# Nanobody variants against a CHRD domain of chordin

The target is a CHRD domain of chordin from Xenopus laevis, a secreted protein that helps pattern the embryo by antagonizing BMP signals.

Target sequence: RYEKLPVPLAGQFVSPPIRTGSAGHAWVSLDEHCHLHYQIVVTGLGKAEDAALNAHLHGFAELGEVGESSPGHKRLLKGFYGSEAQGSVKDLDLELLGHLSRGTAFIQVSTKLNPRGEIRGQIHIPNS

Starting nanobody (VHH) sequence: QVQLQESGGGLVQPGGSLRLSCAASGFTISEYFMYWVRQAPEKGLEWVSTIIGIDGTTYYADSVKGRFTVSRDNAKNTLYLQMNSLKPEDAAQYYCAKFFYSGGGALVLYRGQGTQVTVSS

Computed backbone of the complex, before any changes:
């Protein structure tokens, strides 16, 4: 398996930016069936109770914008065991695929302390 | 202005070692995710290693884990990649890199000119 460039996830990319000791990486790829495969690692979380992680793929937000929160514009990223997750999103529609190709999609990881976002990174998977 | 200058590449035998350097100017490397990436013929850009922010936490691609070590000297604003037990498949142009987001949210890789690593018997 080729290693793709990991997307940085950081508090400075949350909107509005937050100061956090947490950081992360996301590896993403689309397969021939338009399923998004991901691996996420998060570091710098404090005590175990702060590690209750929730992550979503969001569409239609540029860097610095608050993402659209309606169910049609986000997908839960499952598969967290502690501070790592691996899985796939199989229900991407044309709108969300378009956001991936334009770079207006993003991954956001939320925690108990920051339920509106701990770290974030924009996702860009061009069509070619 | 932001600049990255890689050096330290060369020709080495399989099993040999090299140490790459990346001198940075125009920004403070300890405040950013800093990356080593490489590009070999017939392949796209491949991630090698990352060193993150203030803590200096490191990550490695599976193909180099245990053989390569990323480090930095914050006083010299310089990133290093120690490469041991080199294999022919490690031959590539090596770049240090910093990401930033453009106004449209696209992830843009800023990298230096690179330094060539050649592994041959």
């Amino acid at each position: 398996r080729y290693e793709k460039l990991p997307v940085p996830l950081a508090g400075q990319f949350v909107s509005p930016p937050i100061r956090t000791g947490s950081a992360g990486h996301a590896w993403v790829s689309l397969d021939e069936h338009c399923h998004l495969h991901y691996q996420i690692v998060v570091t710098g979380l404090g005590k175990a109770e702060d590690a209750a992680l929730n992550a979503h793929l969001h569409g239609f937000a540029e860097l610095g914008e608050v993402g659209e929160s309606s169910p049609g514009h986000k997908r839960l990223l499952k598969g967290f065991y502690g501070s790592e997750a691996q899985g796939s999103v199989k229900d991407l529609d044309l709108e969300l695929l378009g956001h991936l190709s334009r770079g207006t999609a993003f991954i956001q990881v939320s925690t108990k302390l920051n339920p509106r976002g701990e770290i974030r990174g924009q996702i860009h998977i061009p069509n070619s | 202005q932001v600049q990255l200058q890689e050096s330290g590449g060369g020709l080495v035998q399989p099993g040999g070692s090299l140490r790459l350097s990346c001198a940075a100017s125009g920004f403070t490397i300890s405040e950013y995710f800093m990356y080593w990436v490489r590009q070999a013929p017939e392949k796209g850009l491949e991630w090698v290693s990352t060193i993150i922010g203030i803590d200096g936490t490191t990550y490695y691609a599976d193909s180099v884990k245990g053989r390569f070590t990323v480090s930095r000297d914050n006083a010299k604003n310089t990133l290093y990649l120690q490469m041991n037990s080199l294999k022919p498949e490690d031959a590539a142009q090596y770049y240090c890199a910093k990401f930033f987001y453009s106004g449209g949210g696209a992830l843009v890789l800023y990298r230096g000119q690179g330094t060539q690593v050649t592994v041959s018997s």

The site is built largely from strands, including target Val7 to Ala10, Ala23 to His25, Trp27 and Thr43, with loops and helical segments alongside. Numbering runs sequentially along each chain and follows no antibody scheme. All structures and outcomes here are computed predictions, not laboratory measurements.

Every mutation is in the binder. Each variant is made from the running best and compared with it, beginning with the starting nanobody.

1. Ala106→Gln, in CDR3, gives a poorer predicted binder. Neither this variant nor the start can be placed reliably on the target, so there are no contacts to explain the difference. The start remains the running best.

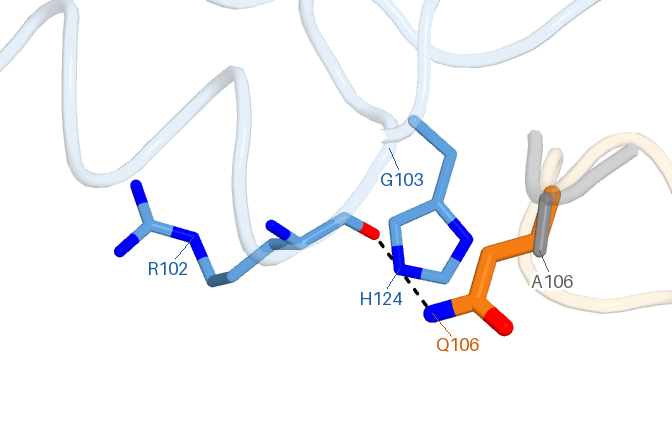
Binder Ala106→Gln, with the old side chain in gray, the new one in orange, and target Arg102, Gly103 and His124 in blue. Throughout, dashed lines are the polar contacts of just the one model drawn; the text follows the consensus of the predictions, so the two can differ.

2. Glu31→Asp/Thr50→Gln/Phe99→Val/Ala106→Gln makes the modelled interaction far stronger. The nanobody now takes up a defined position. Its Gln50 (CDR2) hydrogen-bonds to target His25, while in CDR3 Val99 rests against target Pro8 and Gln106 against target His124. Asp31, in CDR1, has no consistent partner. The smaller valine may fit beside the proline where phenylalanine cannot, but no single mutation can take the credit. All four are carried forward.

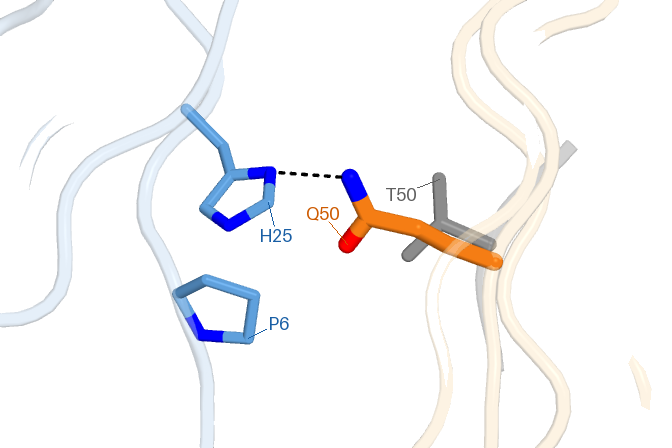
Binder Thr50→Gln, with target Pro6 and His25.

3. Phe33→Tyr, in CDR1, leaves predicted binding about level. Both rings lie against target Pro8. Tyrosine trades packing on target Gly24 for Ala10 and hydrogen-bonds to the backbone of Leu9 and Gly24, while binder Lys43 and Glu46 pick up target Tyr2. These added contacts bring no clear benefit, and Phe33 stays.

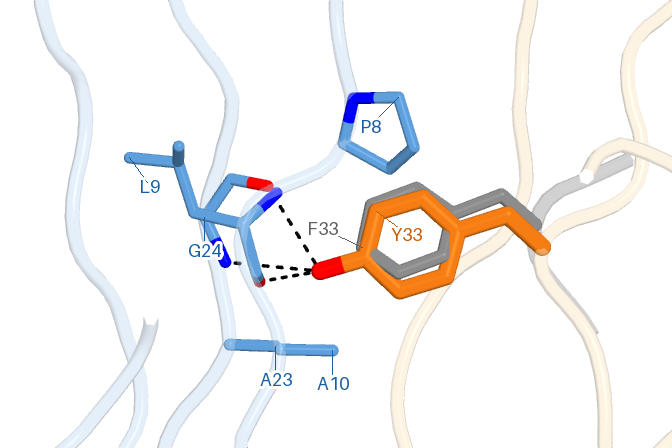
Binder Phe33→Tyr, with target Pro8, Leu9, Ala10, Ala23 and Gly24.

4. With Leu109→Phe, in CDR3, the nanobody is predicted to bind far more weakly. Leucine makes a hydrophobic contact with target Leu5, whereas the phenylalanine variant has no reliable placement at all. A larger, rigid ring may not fit here, though there is no trustworthy structure to confirm it. Leu109 is kept.

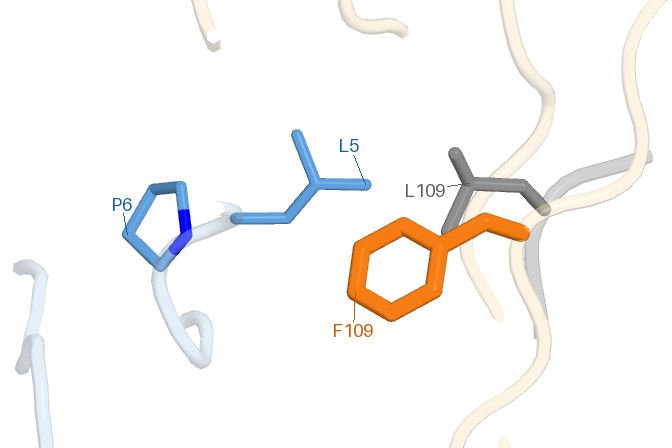
Binder Leu109→Phe, beside target Leu5 and Pro6.

5. Ile52→Tyr, in CDR2, produces a better predicted binder. Isoleucine touches only target Ala23. Tyrosine keeps that contact, extends to Ala10 and hydrogen-bonds to Gln12, and binder Phe33 also gains target Leu9. The small alanines plausibly leave room for a ring whose hydroxyl can reach a polar partner. Tyr52 joins the running best.

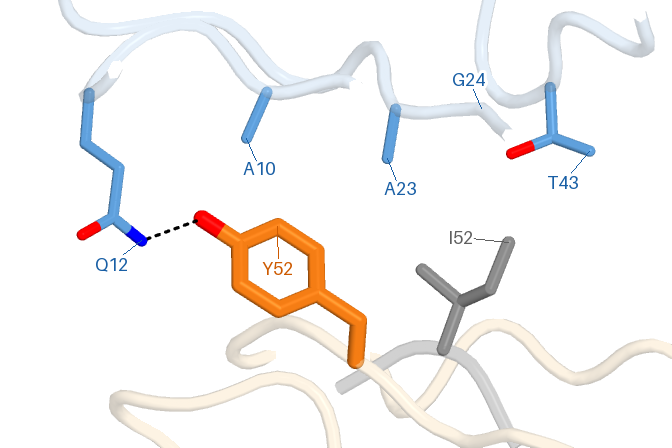
Binder Ile52→Tyr, with target Ala10, Gln12, Ala23, Gly24 and Thr43.

6. Gly103→Arg, in CDR3, makes little difference to the score. Glycine has no regular contact, and arginine only grazes target Glu62, while binder Phe33 loses target Ala10. The opposite charges apparently form no useful salt bridge, and the mutation is dropped.

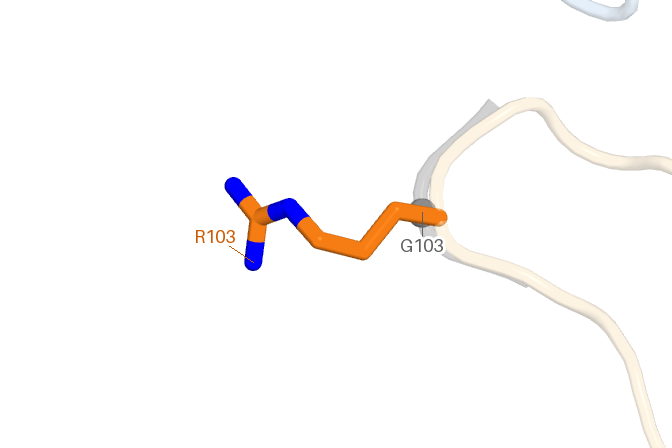
Binder Gly103→Arg, with no target residue near enough to draw.

7. Phe33→Tyr, now alongside Tyr52, is inferior by the score. Phenylalanine lies against target Pro8, Leu9 and Ala10. Tyrosine retains only the Pro8 packing, though it again bonds to the backbone of Leu9 and Gly24. Binder Tyr52 loses target Ala10, and framework residues 44 to 46 gain target Tyr2. Since this mutation is neutral alongside Ile52, the two tyrosines may interfere with each other's packing. Phe33 stays.

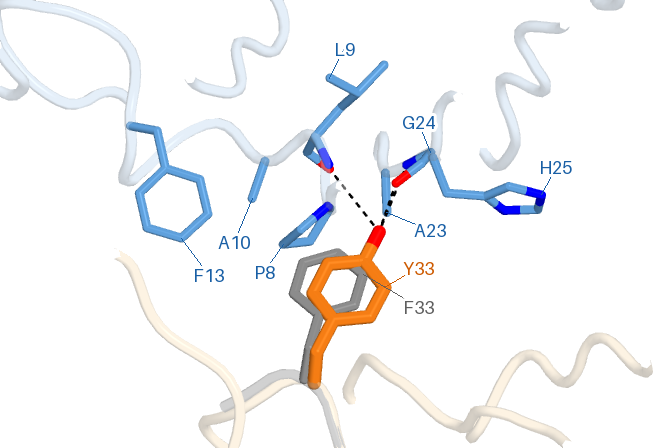
Binder Phe33→Tyr, with target residues including Pro8, Leu9, Ala10 and Gly24.

8. After Gln106→Tyr, the modelled interaction is about as strong as before. Either side chain leans on target His124, and binder Thr57 loses its contact with target Thr43. An aromatic ring seems to offer this histidine no more than glutamine does, so Gln106 remains.

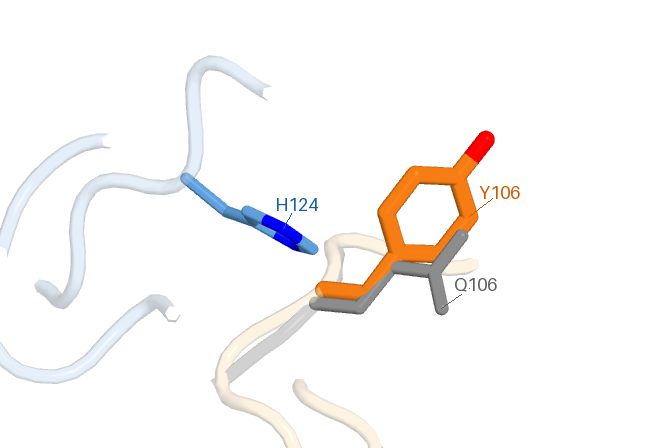
Binder Gln106→Tyr, next to target His124.

9. Tyr52→Glu is predicted to bind about as tightly as the running best. Glutamate gives up target Ala10, Gln12 and Ala23 for a hydrogen bond to His25. Binder Phe33 shifts from target Leu9 and Ala10 to Gly24, binder Leu107 gains target Leu5, and binder Thr57 leaves target Thr43. The new polar bond and repacking may offset the lost ring. Tyr52 is retained.

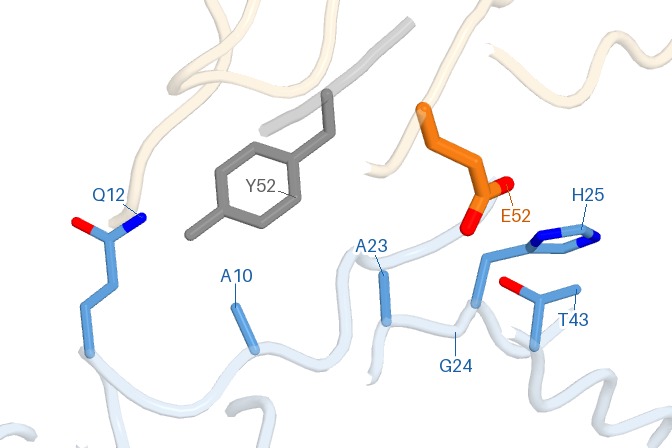
Binder Tyr52→Glu, with target residues including Ala10, Gln12, Ala23 and His25.

10. Tyr59→Val, in CDR2, yields a comparable predicted binder. Tyrosine covers target His25 and Val41, whereas the shorter valine just brushes His25 and Thr43. Binder Leu45 gains target Leu5, but binder Gln50 loses its hydrogen bond, and Phe33 and Thr57 lose some packing. The contacts do not explain why these losses cost so little. The running best is unchanged.

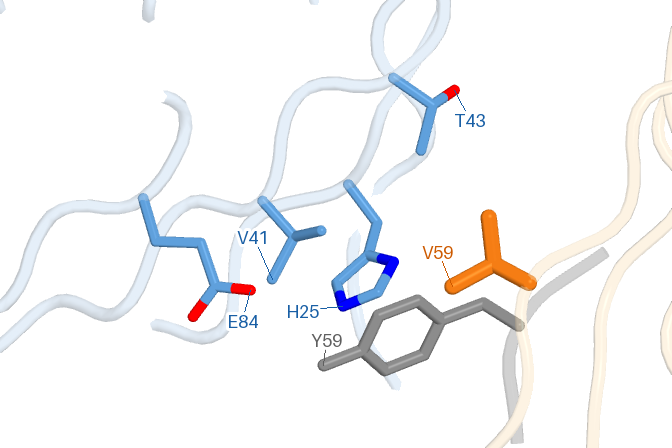
Binder Tyr59→Val, with target His25, Val41, Thr43 and Glu84.

11. Ile29→Leu/Gln50→Thr/Tyr52→Ile/Gln106→Leu comes out roughly even by the score. Position 29 has no lasting contact in either form, and Thr50 engages target His25 as glutamine does. Ile52 keeps only target Ala23, and Leu106 scarcely reaches target His124. Elsewhere, binder Tyr35 gains target His25 and binder Tyr59 bonds to the backbone of target Thr43. Isoleucine ranks below tyrosine in variant 5, so gains and losses may be cancelling. The set is not adopted.

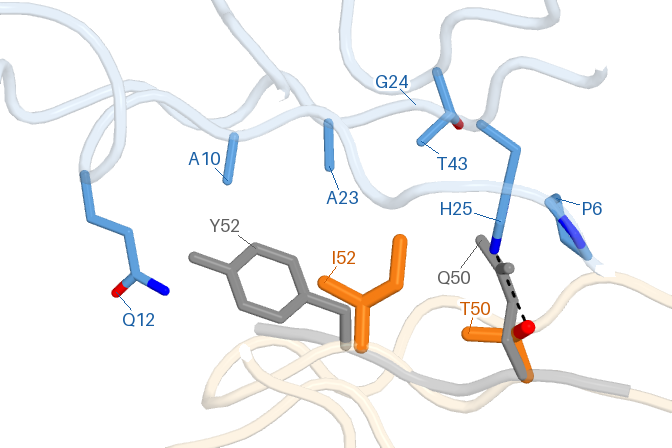
Binder Gln50→Thr/Tyr52→Ile, with target residues including Ala10, Gln12, Ala23 and His25.

12. Thr57→Gln, in CDR2, leaves the modelled interaction essentially unchanged. Both residues sit against target Thr43, and glutamine adds hydrogen bonds to it and to the backbone of Gly21 and Gly44. Polar groups must give up water to pair with each other, which may cancel the gain. Thr57 stays.

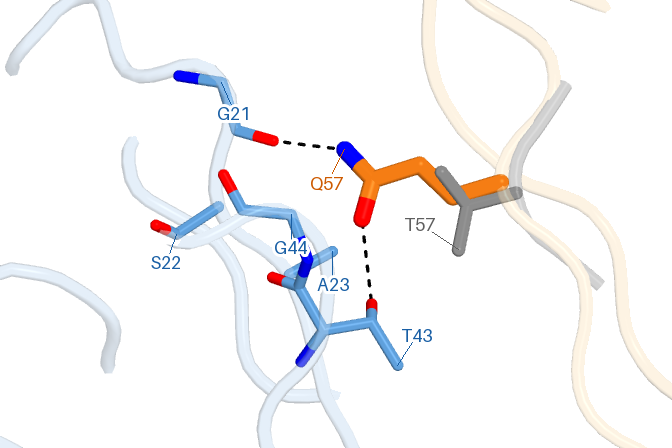
Binder Thr57→Gln, with target Gly21, Ser22, Ala23, Thr43 and Gly44.

13. Phe33→Tyr/Gln50→Thr/Thr57→Ile/Gln106→Leu is neither a clearly better nor a clearly poorer predicted binder. Tyr33 meets target Pro8 and His25 and makes the same backbone bonds as before, while both it and Tyr52 lose target Ala10. Thr50, Ile57 and Leu106 keep their predecessors' target partners, His25, Thr43 and His124. Binder Tyr35 again gains target His25, and binder Tyr59 bonds to the backbone of target Ala23. The other mutations may compensate for Tyr33, but none is carried forward.

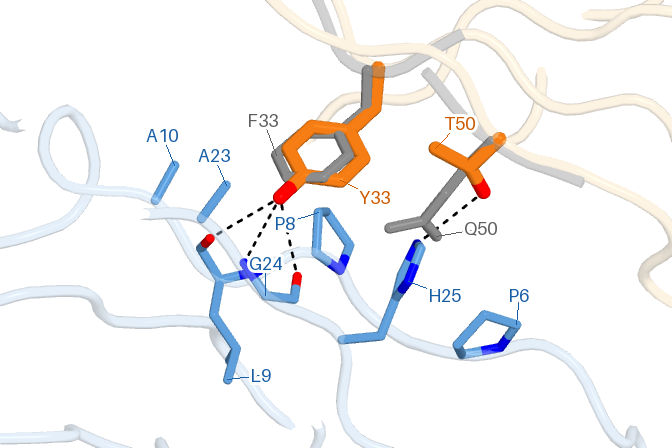
Binder Phe33→Tyr/Gln50→Thr, with target residues including Pro8, Leu9, Gly24 and His25.

14. With Thr28→Lys, in CDR1, predicted binding holds steady. Neither residue stays in touch with the target, which probably explains the tolerance. Binder Gln106 gains a hydrogen bond to target His124, while binder Phe33 and Thr57 lose target Ala10 and Thr43, respectively. Thr28 is kept.

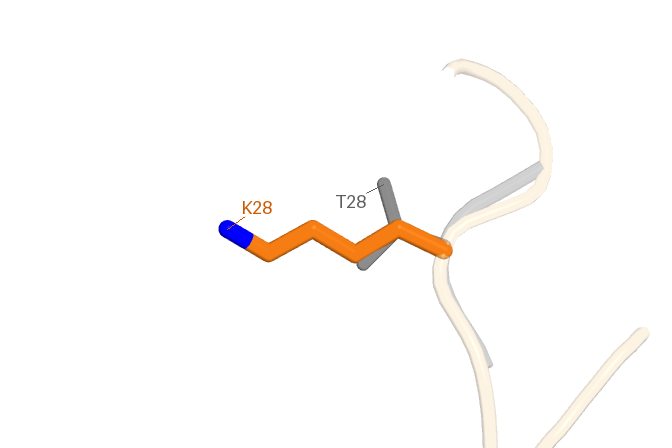
Binder Thr28→Lys, with no target residue within drawing range.

15. Tyr52→Asn makes the modelled interaction much weaker. Asparagine loses target Ala10 and Gln12 and only skims Ala23. Among other shifts, binder Tyr35 loses its packing on target Pro6 and binder Gln50 its bond to target His25, although Phe33 and Tyr59 gain contacts. Asparagine may be too short either to reach tyrosine's partners or to bond to His25 as glutamate does. Tyr52 remains.

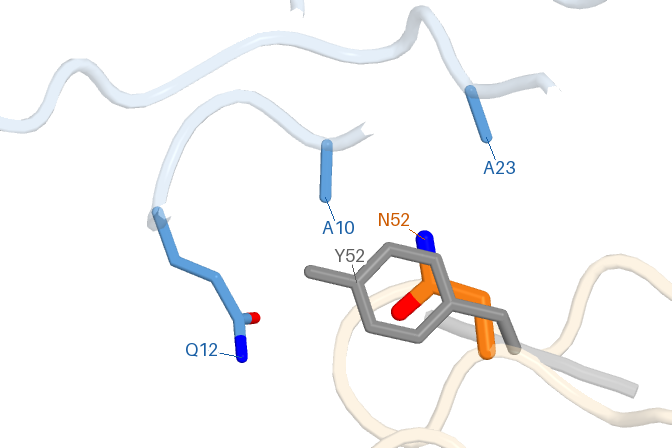
Binder Tyr52→Asn, with target Ala10, Gln12 and Ala23.

16. Gln50→Thr, on its own, is predicted to bind more tightly. Both residues touch and hydrogen-bond to target His25, so the difference seems to lie with other positions. Binder Tyr35 gains target His25, Tyr59 bonds to target Thr43 and Tyr101 gains target Val7, while some packing on target Leu9, Val41 and Thr43 is lost. The compact threonine may let Tyr35 approach the histidine, as it also does in variants 11 and 13, where accompanying mutations may mask the benefit. Thr50, the starting residue, returns to the running best.

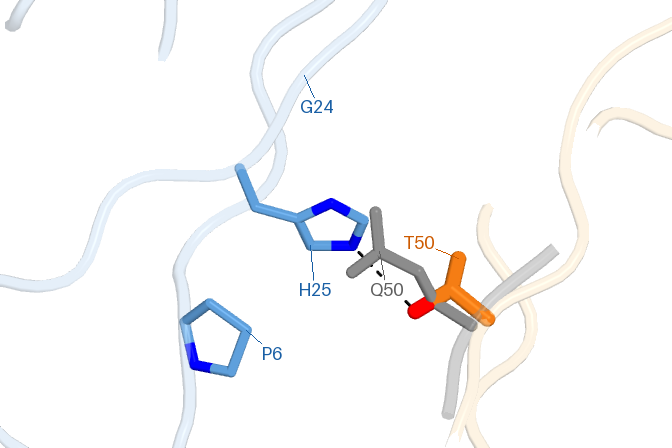
Binder Gln50→Thr, with target Pro6, Gly24 and His25.

Variant 16 is the best overall. It differs from the start by Glu31→Asp/Ile52→Tyr/Phe99→Val/Ala106→Gln and is a far better predicted binder, with a confidently modelled interface.

Final sequence: QVQLQESGGGLVQPGGSLRLSCAASGFTISDYFMYWVRQAPEKGLEWVSTIYGIDGTTYYADSVKGRFTVSRDNAKNTLYLQMNSLKPEDAAQYYCAKVFYSGGGQLVLYRGQGTQVTVSS

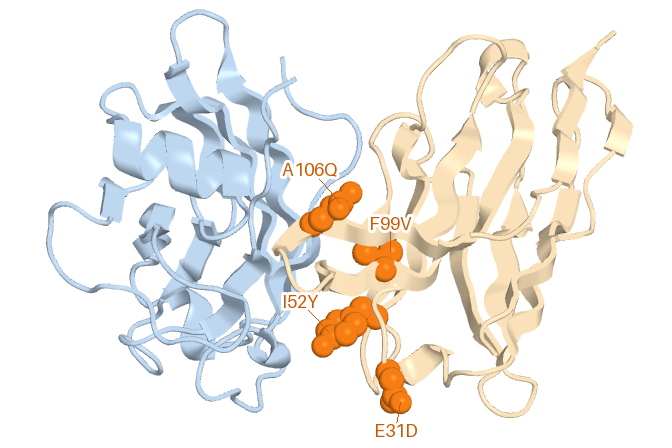
The final complex, with the target in pale blue, the binder in pale orange and the side chains that differ from the start as orange spheres.

The predictions favor a binder that covers the target's hydrophobic stretch from Leu5 to Ala10 with well-fitted nonpolar side chains. Binder Leu45 and Leu109 meet target Leu5, and binder Phe33, Val99, Tyr101 and Leu107 gather around target Pro8. Tyr101 also spreads to target Phe13 and Leu63 and bonds to the backbone of Pro8 and Gln122, although no variant tests it.

Around target His25, they favor a small hydrogen-bonding threonine at binder position 50, flanked by the rings of Tyr35, Trp47 and Tyr59. Position 52 appears to need reach and a polar tip, which tyrosine supplies and glutamate roughly matches. Binder positions 28, 57, 59, 103 and 106 tolerate the substitutions tried once the interface is established.

The predictions disfavor asparagine at 52, phenylalanine at 109 and, less severely, tyrosine at 33 alongside Tyr52. Extra hydrogen bonds alone do not reliably strengthen the modelled interaction, especially when they displace existing packing.